# Nanobody designs against an ASCH domain-containing protein from Alphaproteobacteria

Target sequence: MLPEKALSVRQPWAWAIMFAGKDIENRSWQAVNHGLSVCGEIVLHAAKGMTQQEYEDAADFMASIGVTCPPPYDLWRGAVIGTVEVVDVVRESASPWFFGPRGLVLRNPKPVAPVAVNGALGYFDWQSRRTDQFPEPARWMLPRGRPQPEAPRTHDLFTATERERPT

Starting nanobody, numbered sequentially along the chain: QVQLVEYGGGSVQAGGYLRLSCVASGSNFGLYAMGWYRQAPGKERELVASISFNGIPNYADSVKGRFTISRDNAKNTVYLQMNSLKPEDTAVYYCAANSLASRYTDYWGQGTQVTVSS

Backbone model:
Amino acid sequence: MLPEKALSVRQPWAWAIMFAGKDIENRSWQAVNHGLSVCGEIVLHAAKGMTQQEYEDAADFMASIGVTCPPPYDLWRGAVIGTVEVVDVVRESASPWFFGPRGLVLRNPKPVAPVAVNGALGYFDWQSRRTDQFPEPARWMLPRGRPQPEAPRTHDLFTATERERPT
Amino acid sequence: QVQLVEYGGGSVQAGGYLRLSCVASGSNFGLYAMGWYRQAPGKERELVASISFNGIPNYADSVKGRFTISRDNAKNTVYLQMNSLKPEDTAVYYCAANSLASRYTDYWGQGTQVTVSS
Repeated sequence: MLPEKALSVRQPWAWAIMFAGKDIENRSWQAVNHGLSVCGEIVLHAAKGMTQQEYEDAADFMASIGVTCPPPYDLWRGAVIGTVEVVDVVRESASPWFFGPRGLVLRNPKPVAPVAVNGALGYFDWQSRRTDQFPEPARWMLPRGRPQPEAPRTHDLFTATERERPT
Repeated sequence: QVQLVEYGGGSVQAGGYLRLSCVASGSNFGLYAMGWYRQAPGKERELVASISFNGIPNYADSVKGRFTISRDNAKNTVYLQMNSLKPEDTAVYYCAANSLASRYTDYWGQGTQVTVSS
């Protein structure tokens, strides 16, 4: 059973939390003062929005620390993608993932089959925000000179029940 | 990145059995859903069986009750036990994988031939 509360994180940082060892989620001091505190286990939601500049800056940073960021079309967006524990809030950290001014300290990421969900600010109740479709890639996200990717090619590898019903 | 290599193909008479295996190289095998597809000459590639990262199997109607898919995450291996083989099971069998991390990118093996004689 997945946690009731979710936190939305923009890609590719959400991917890095689940798959690349990103152990800090950076937030403003205002966000922390208004409720982004220690919360225990939460659902990680990959936000729908990702600009080309955000992707390129994040991918460049990740390359500088030896992490290969996936291509932008291949990142799940508008979706729950896993669980993680928020165990501390810090003002400084030795983690290469800390940029500040505040950091939510994350542990124990556990990926799940993606579930389409509309995000919200702060910690939010995600189950009432489920949707039927994942966002399509924007044109800038697609490989150069290629048509938009077709529907998932191995759709049968995940049963529809598993992809759309967290366990 | 993952690379997939199939083993265990061959020729067998109808009513016989074969066991296919697919060995994955790379990390994070437990994050992959795995499947077996097959393609007979002149036909489209079709899903035969799949197994989720949690070990939940699914089967095409044409093989249900005769084939069993399983996985061993410690060995980075997925298996297809094929019993009561029929001539219509003759095809190239492909291993396929999809990671939880990737919306669109698939990985495929080179294929292994299965031939079932009357």

Every structure and outcome here reflects how a prediction model sees the interface, and none comes from an experiment.

## 1. Asn98Arg + Leu100Val

In the binder's CDR3, Asn98 rests on target Phe158. Binder Leu100 touches target Phe19, Pro111, Val112, Ala113 and Phe158, and its backbone hydrogen-bonds to target Trp76.

The pair is predicted to boost binding and becomes the baseline. Arg98 keeps its contact and adds a hydrogen bond to target Thr154. Val100 gives up target residues 111–113, while binder Phe53 picks up target Val112 and Ala113. Arginine's reach may help, as may the room valine leaves for an aromatic ring.

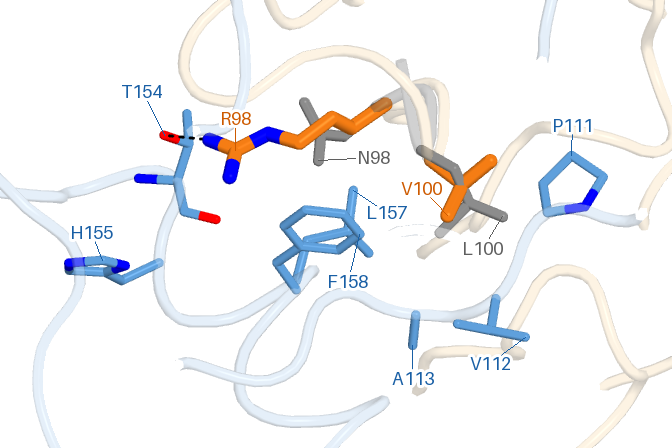
Leu100Val and Asn98Arg near target Val112, Thr154 and Phe158, with old side chains gray, new ones orange and target residues blue. The close-ups each come from a single predicted structure, whose polar contacts are dashed; the text counts only contacts that most of the models share.

## 2. Arg98Lys + Tyr104Arg

Binder Arg98 engages target Thr154 and Phe158. Tyr104, also in CDR3, lies against target Tyr73, Pro137 and Pro149, with a backbone hydrogen bond to target Asp74.

By the score this design is far inferior, and no reliable placement emerges. Arginine may be a poor substitute for a ring among tyrosine and prolines, though lysine could share the blame.

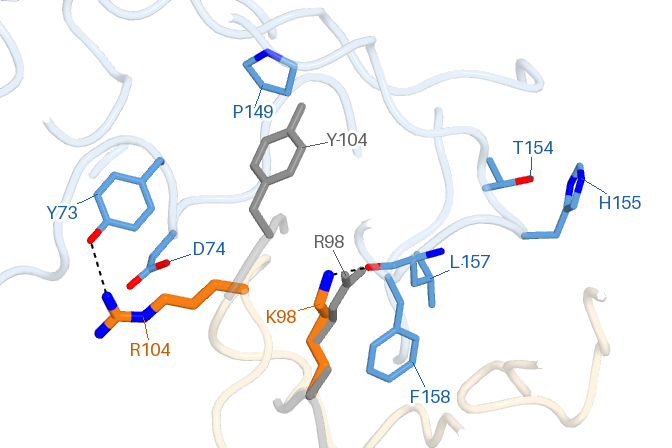
Tyr104Arg and Arg98Lys with target Tyr73, Pro149, Thr154 and Phe158.

## 3. Gly35Asp + Tyr104Asn

Gly35 in CDR1 only grazes target Leu157, while binder Tyr104 covers the target's tyrosine and proline patch.

Predicted binding diminishes sharply, and the model cannot settle on a complex. A second replacement of Tyr104 suggests its ring matters, but a new charge near a leucine could also be costly.

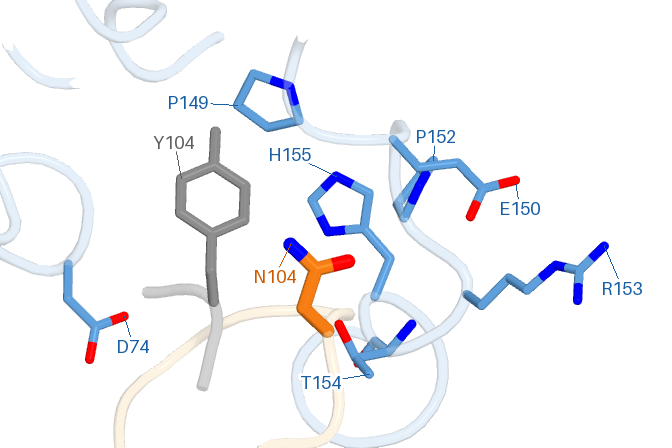
Tyr104Asn overlaid on the earlier pose, near target Asp74, Pro149 and Glu150.

## 4. Pro57Val + Val100Arg

Pro57 in CDR2 has no consistent partner. Binder Val100 sits against target Phe19 and Phe158.

The result is much inferior by the score, with no trustworthy pose. A long, charged side chain probably suits this hydrophobic spot badly, although losing proline may also loosen CDR2.

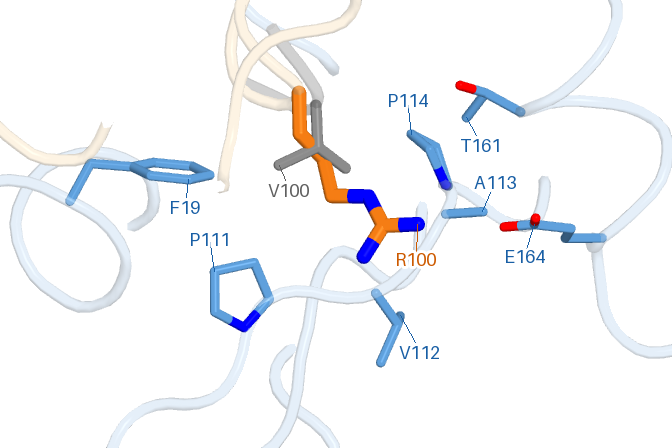
Val100Arg with target Phe19, Pro111, Val112 and Ala113.

## 5. Ala96Val + Ala101Arg

Within CDR3, Ala96 brushes target Leu157 and Ala101 leans on target Phe19.

These changes are predicted to diminish binding greatly. Both new residues keep the same partners, and binder Tyr104 loses target Pro149. The contacts do little to explain so large a drop.

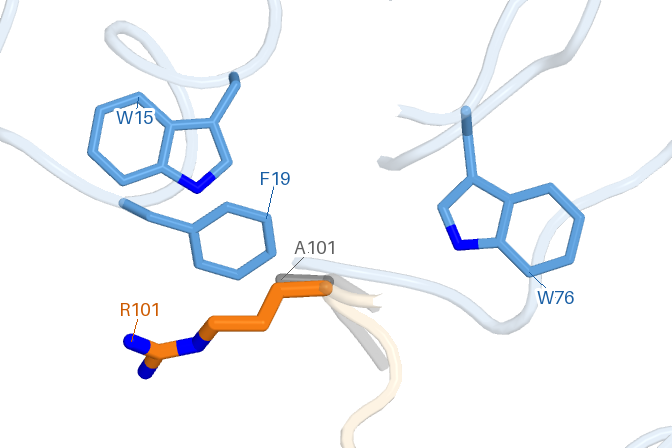
Ala101Arg beside target Trp15, Phe19 and Trp76.

## 6. Ser52Gly + Ala97Arg

Ser52 in CDR2 makes no lasting contact in the baseline, and Ala97 in CDR3 scarcely reaches target Leu157.

The score rates this design far inferior, and its placement is uncertain. Arginine may crowd the base of CDR3, or glycine may make CDR2 too flexible.

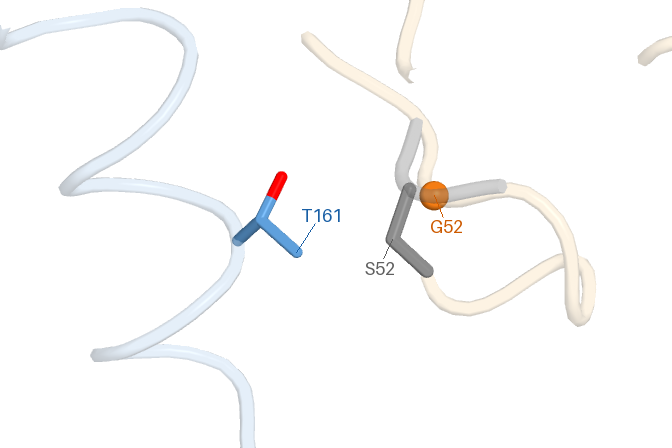
Ser52Gly superimposed on the earlier pose, near target Thr161.

## 7. Val100Tyr + Thr105Val

Binder Val100 contacts target Phe19 and Phe158. Thr105 in CDR3 hydrogen-bonds to target Asp74 through both backbone and side chain.

Binding is predicted to diminish steeply, with no dependable complex to inspect. Tyrosine may be too bulky at position 100, and valine lacks threonine's hydroxyl, but the two effects cannot be separated.

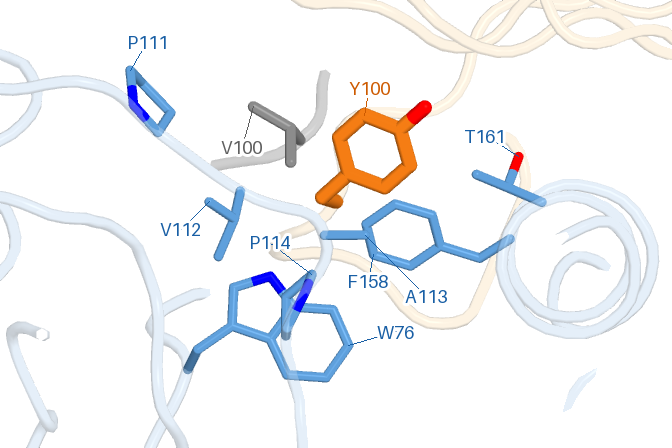
Val100Tyr laid onto the earlier pose, among target Trp76, Pro111 and Phe158.

## 8. Met34Ile + Arg103Phe

Met34 in CDR1 lightly touches target Leu157. Arg103 in CDR3 makes backbone hydrogen bonds to target Asp74, lies along target Asp74, Trp76 and Phe134, and hydrogen-bonds to the backbone of target Pro135.

This design is inferior by the score. Ile34 still only grazes its partner. Phe103 keeps the Asp74 and Trp76 contacts and trades target Phe134 for Pro137, but cannot bond to Pro135. That missing polar link is a plausible cost.

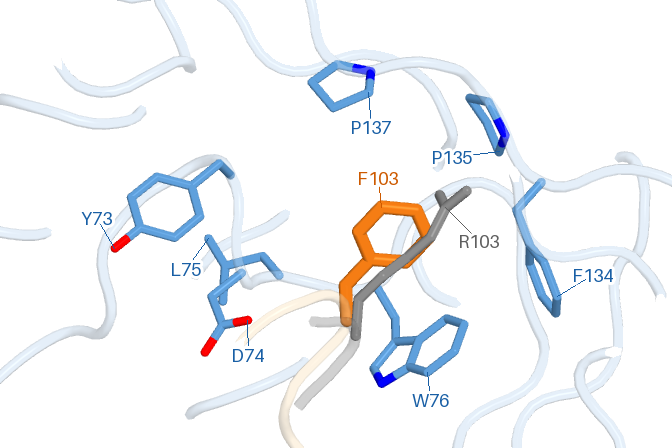
Arg103Phe with target Asp74, Trp76, Phe134, Pro135 and Pro137.

## 9. Arg98Asp + Asp106Asn

Both CDR3 residues hydrogen-bond to target Thr154, and binder Arg98 also rests on target Phe158.

A large loss of binding is predicted. The pose shifts and both Thr154 bonds disappear. The new residues contact target Leu157, and three binder framework and CDR2 residues meet target Phe158. However, binder Asp98 lies close to target Asp156, and repulsion between the acids may outweigh those gains.

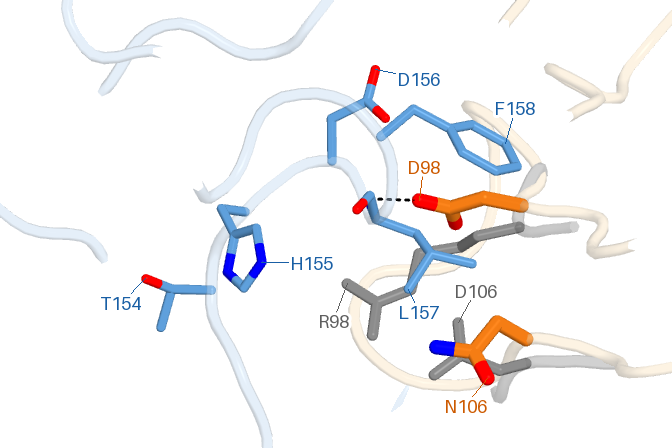
Arg98Asp and Asp106Asn beside target Thr154, Asp156, Leu157 and Phe158.

## 10. Val100Ile + Arg103Pro

Binder Val100 touches the target's two phenylalanines, 19 and 158, while binder Arg103 ties into target Asp74 and Pro135.

By the score, the pair is markedly inferior. The nanobody moves, Ile100 swaps the phenylalanines for target Pro111 and Val112, and binder Phe53 loses its hold. Pro103 retains some packing but none of arginine's hydrogen bonds. Proline has no backbone NH to donate, making it the likelier culprit.

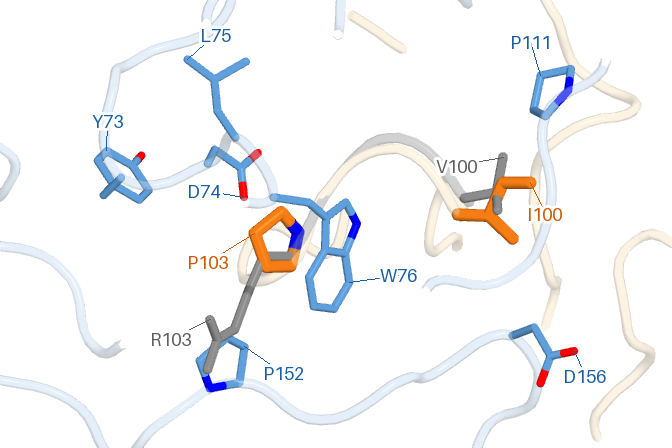
Arg103Pro and Val100Ile with target Asp74, Trp76, Pro111 and Pro152.

## 11. Gly55Asp + Asp106Val

Gly55 in CDR2 has no regular target contact. Binder Asp106 both touches and hydrogen-bonds to target Thr154.

The design is superior by the score and replaces the baseline. Val106 stays against the threonine without the bond, and Asp55 finds no steady partner. Valine may avoid the cost of partly burying a charge, but either change could be responsible.

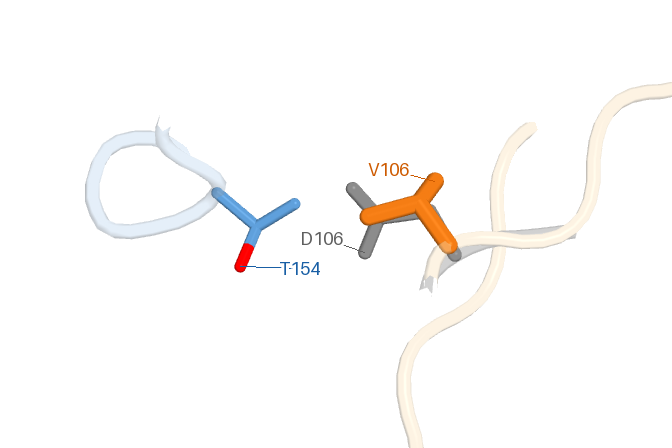
Asp106Val next to target Thr154.

## 12. Ser52Thr + Thr105Ile

Binder Ser52 has no steady partner, and binder Thr105 bonds twice to target Asp74.

Predicted binding is essentially unchanged, so the baseline stays. Thr52 just reaches target Leu157. Ile105 keeps the backbone bond and nestles against target Pro71, Tyr73 and Asp74, perhaps offsetting the lost hydroxyl. This makes Tyr100 the stronger suspect in design 7.

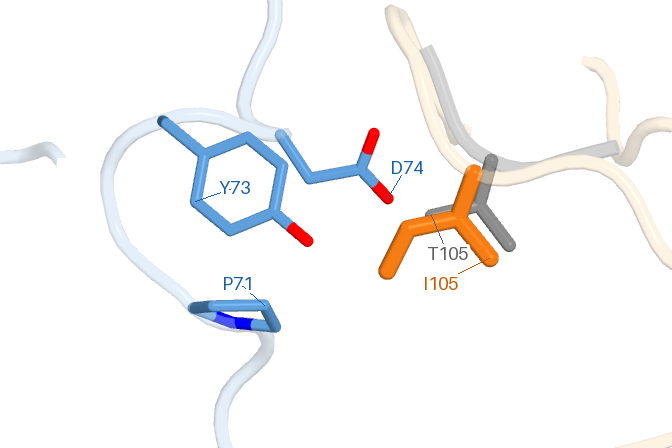
Thr105Ile with target Pro71, Tyr73 and Asp74.

## 13. Ala33Ser + Asn54Glu

Ala33 in CDR1 sits against target Phe158, while Asn54 in CDR2 makes no persistent contact.

Together the changes are predicted to boost binding, and both enter the baseline. Ser33 only skims the phenylalanine and Glu54 gains no stable partner, so the contacts leave the improvement unexplained.

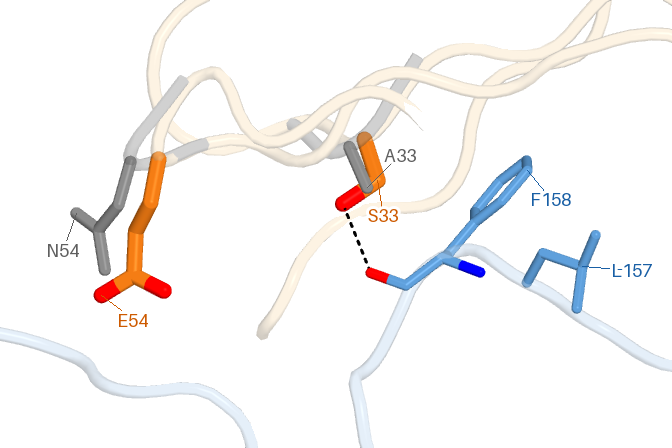
Ala33Ser and Asn54Glu, shown with target Leu157 and Phe158.

## 14. Ser33Ala + Arg103Gly

Binder Ser33 skims target Phe158. The side chain of binder Arg103 spans target Asp74, Trp76, Phe134 and Pro135.

This design proves far inferior by the score. Ala33 meets target Leu157 and Phe158, and the pose shifts, bringing the binder framework to target Thr159 and Glu162. Gly103 keeps only the backbone bonds to target Asp74. Since earlier baselines tolerate Ala33, the missing arginine side chain probably explains most of the loss.

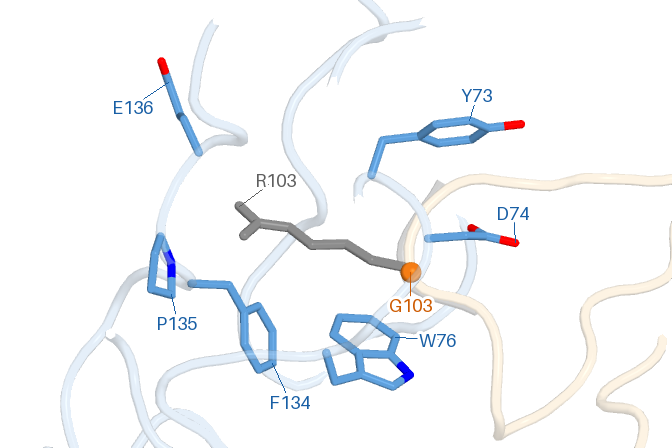
Arg103Gly with target Asp74, Trp76, Phe134 and Pro135.

## 15. Ser50Tyr + Ala101Met

Ser50 at the start of CDR2 grazes target Leu157, and binder Ala101 rests on target Phe19.

The prediction is diminished binding. Tyr50 reaches target Asp156 and Leu157, and Met101 extends to target Met18, Ile81 and Pro111. Yet binder positions 100 and 101 both lose target Phe19, so the extra bulk may disturb a close fit.

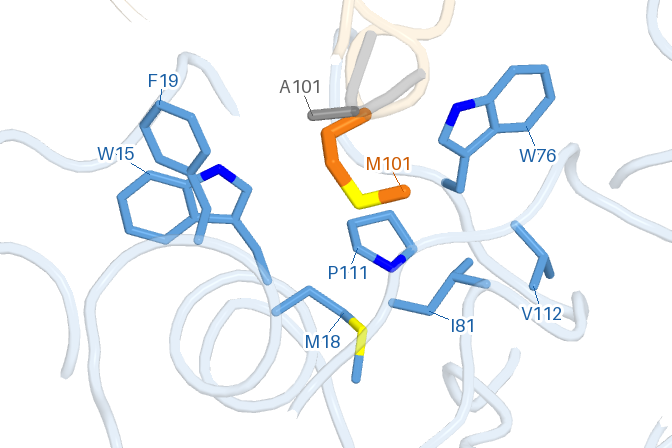
Ala101Met among target Met18, Phe19, Ile81 and Pro111.

## What the predictions favor

Design 13 is the best overall, far superior to the start by the score and with a confidently modelled interface. It carries Ala33Ser + Asn54Glu + Gly55Asp + Asn98Arg + Leu100Val + Asp106Val.

Final sequence: QVQLVEYGGGSVQAGGYLRLSCVASGSNFGLYSMGWYRQAPGKERELVASISFEDIPNYADSVKGRFTISRDNAKNTVYLQMNSLKPEDTAVYYCAARSVASRYTVYWGQGTQVTVSS

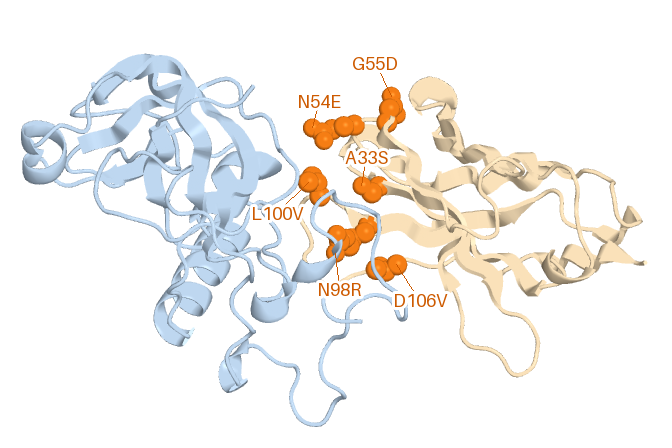
The final complex, with the target pale blue, the binder pale orange and side chains that differ from the start as orange spheres.

The predictions favor a CDR3 whose residues 102–105 hydrogen-bond to target Asp74, largely through their backbone. Binder position 103 suits arginine, which combines packing on target Trp76 and Phe134 with a bond to Pro135. Position 104 suits tyrosine, against target Tyr73, Pro137 and Pro149. Position 105 accepts threonine or isoleucine, and 106 accepts valine.

Around target Phe19, the predictions favor binder Leu31 and the compact Val100 and Ala101. Binder Phe53 covers target residues 111–113, and binder Arg98 rests on target Phe158.

They argue against large or charged side chains at binder positions 100 and 101, an acid at 98 near target Asp156, and replacing Arg103 or Tyr104. All changes come in pairs, so each single-position preference remains an inference.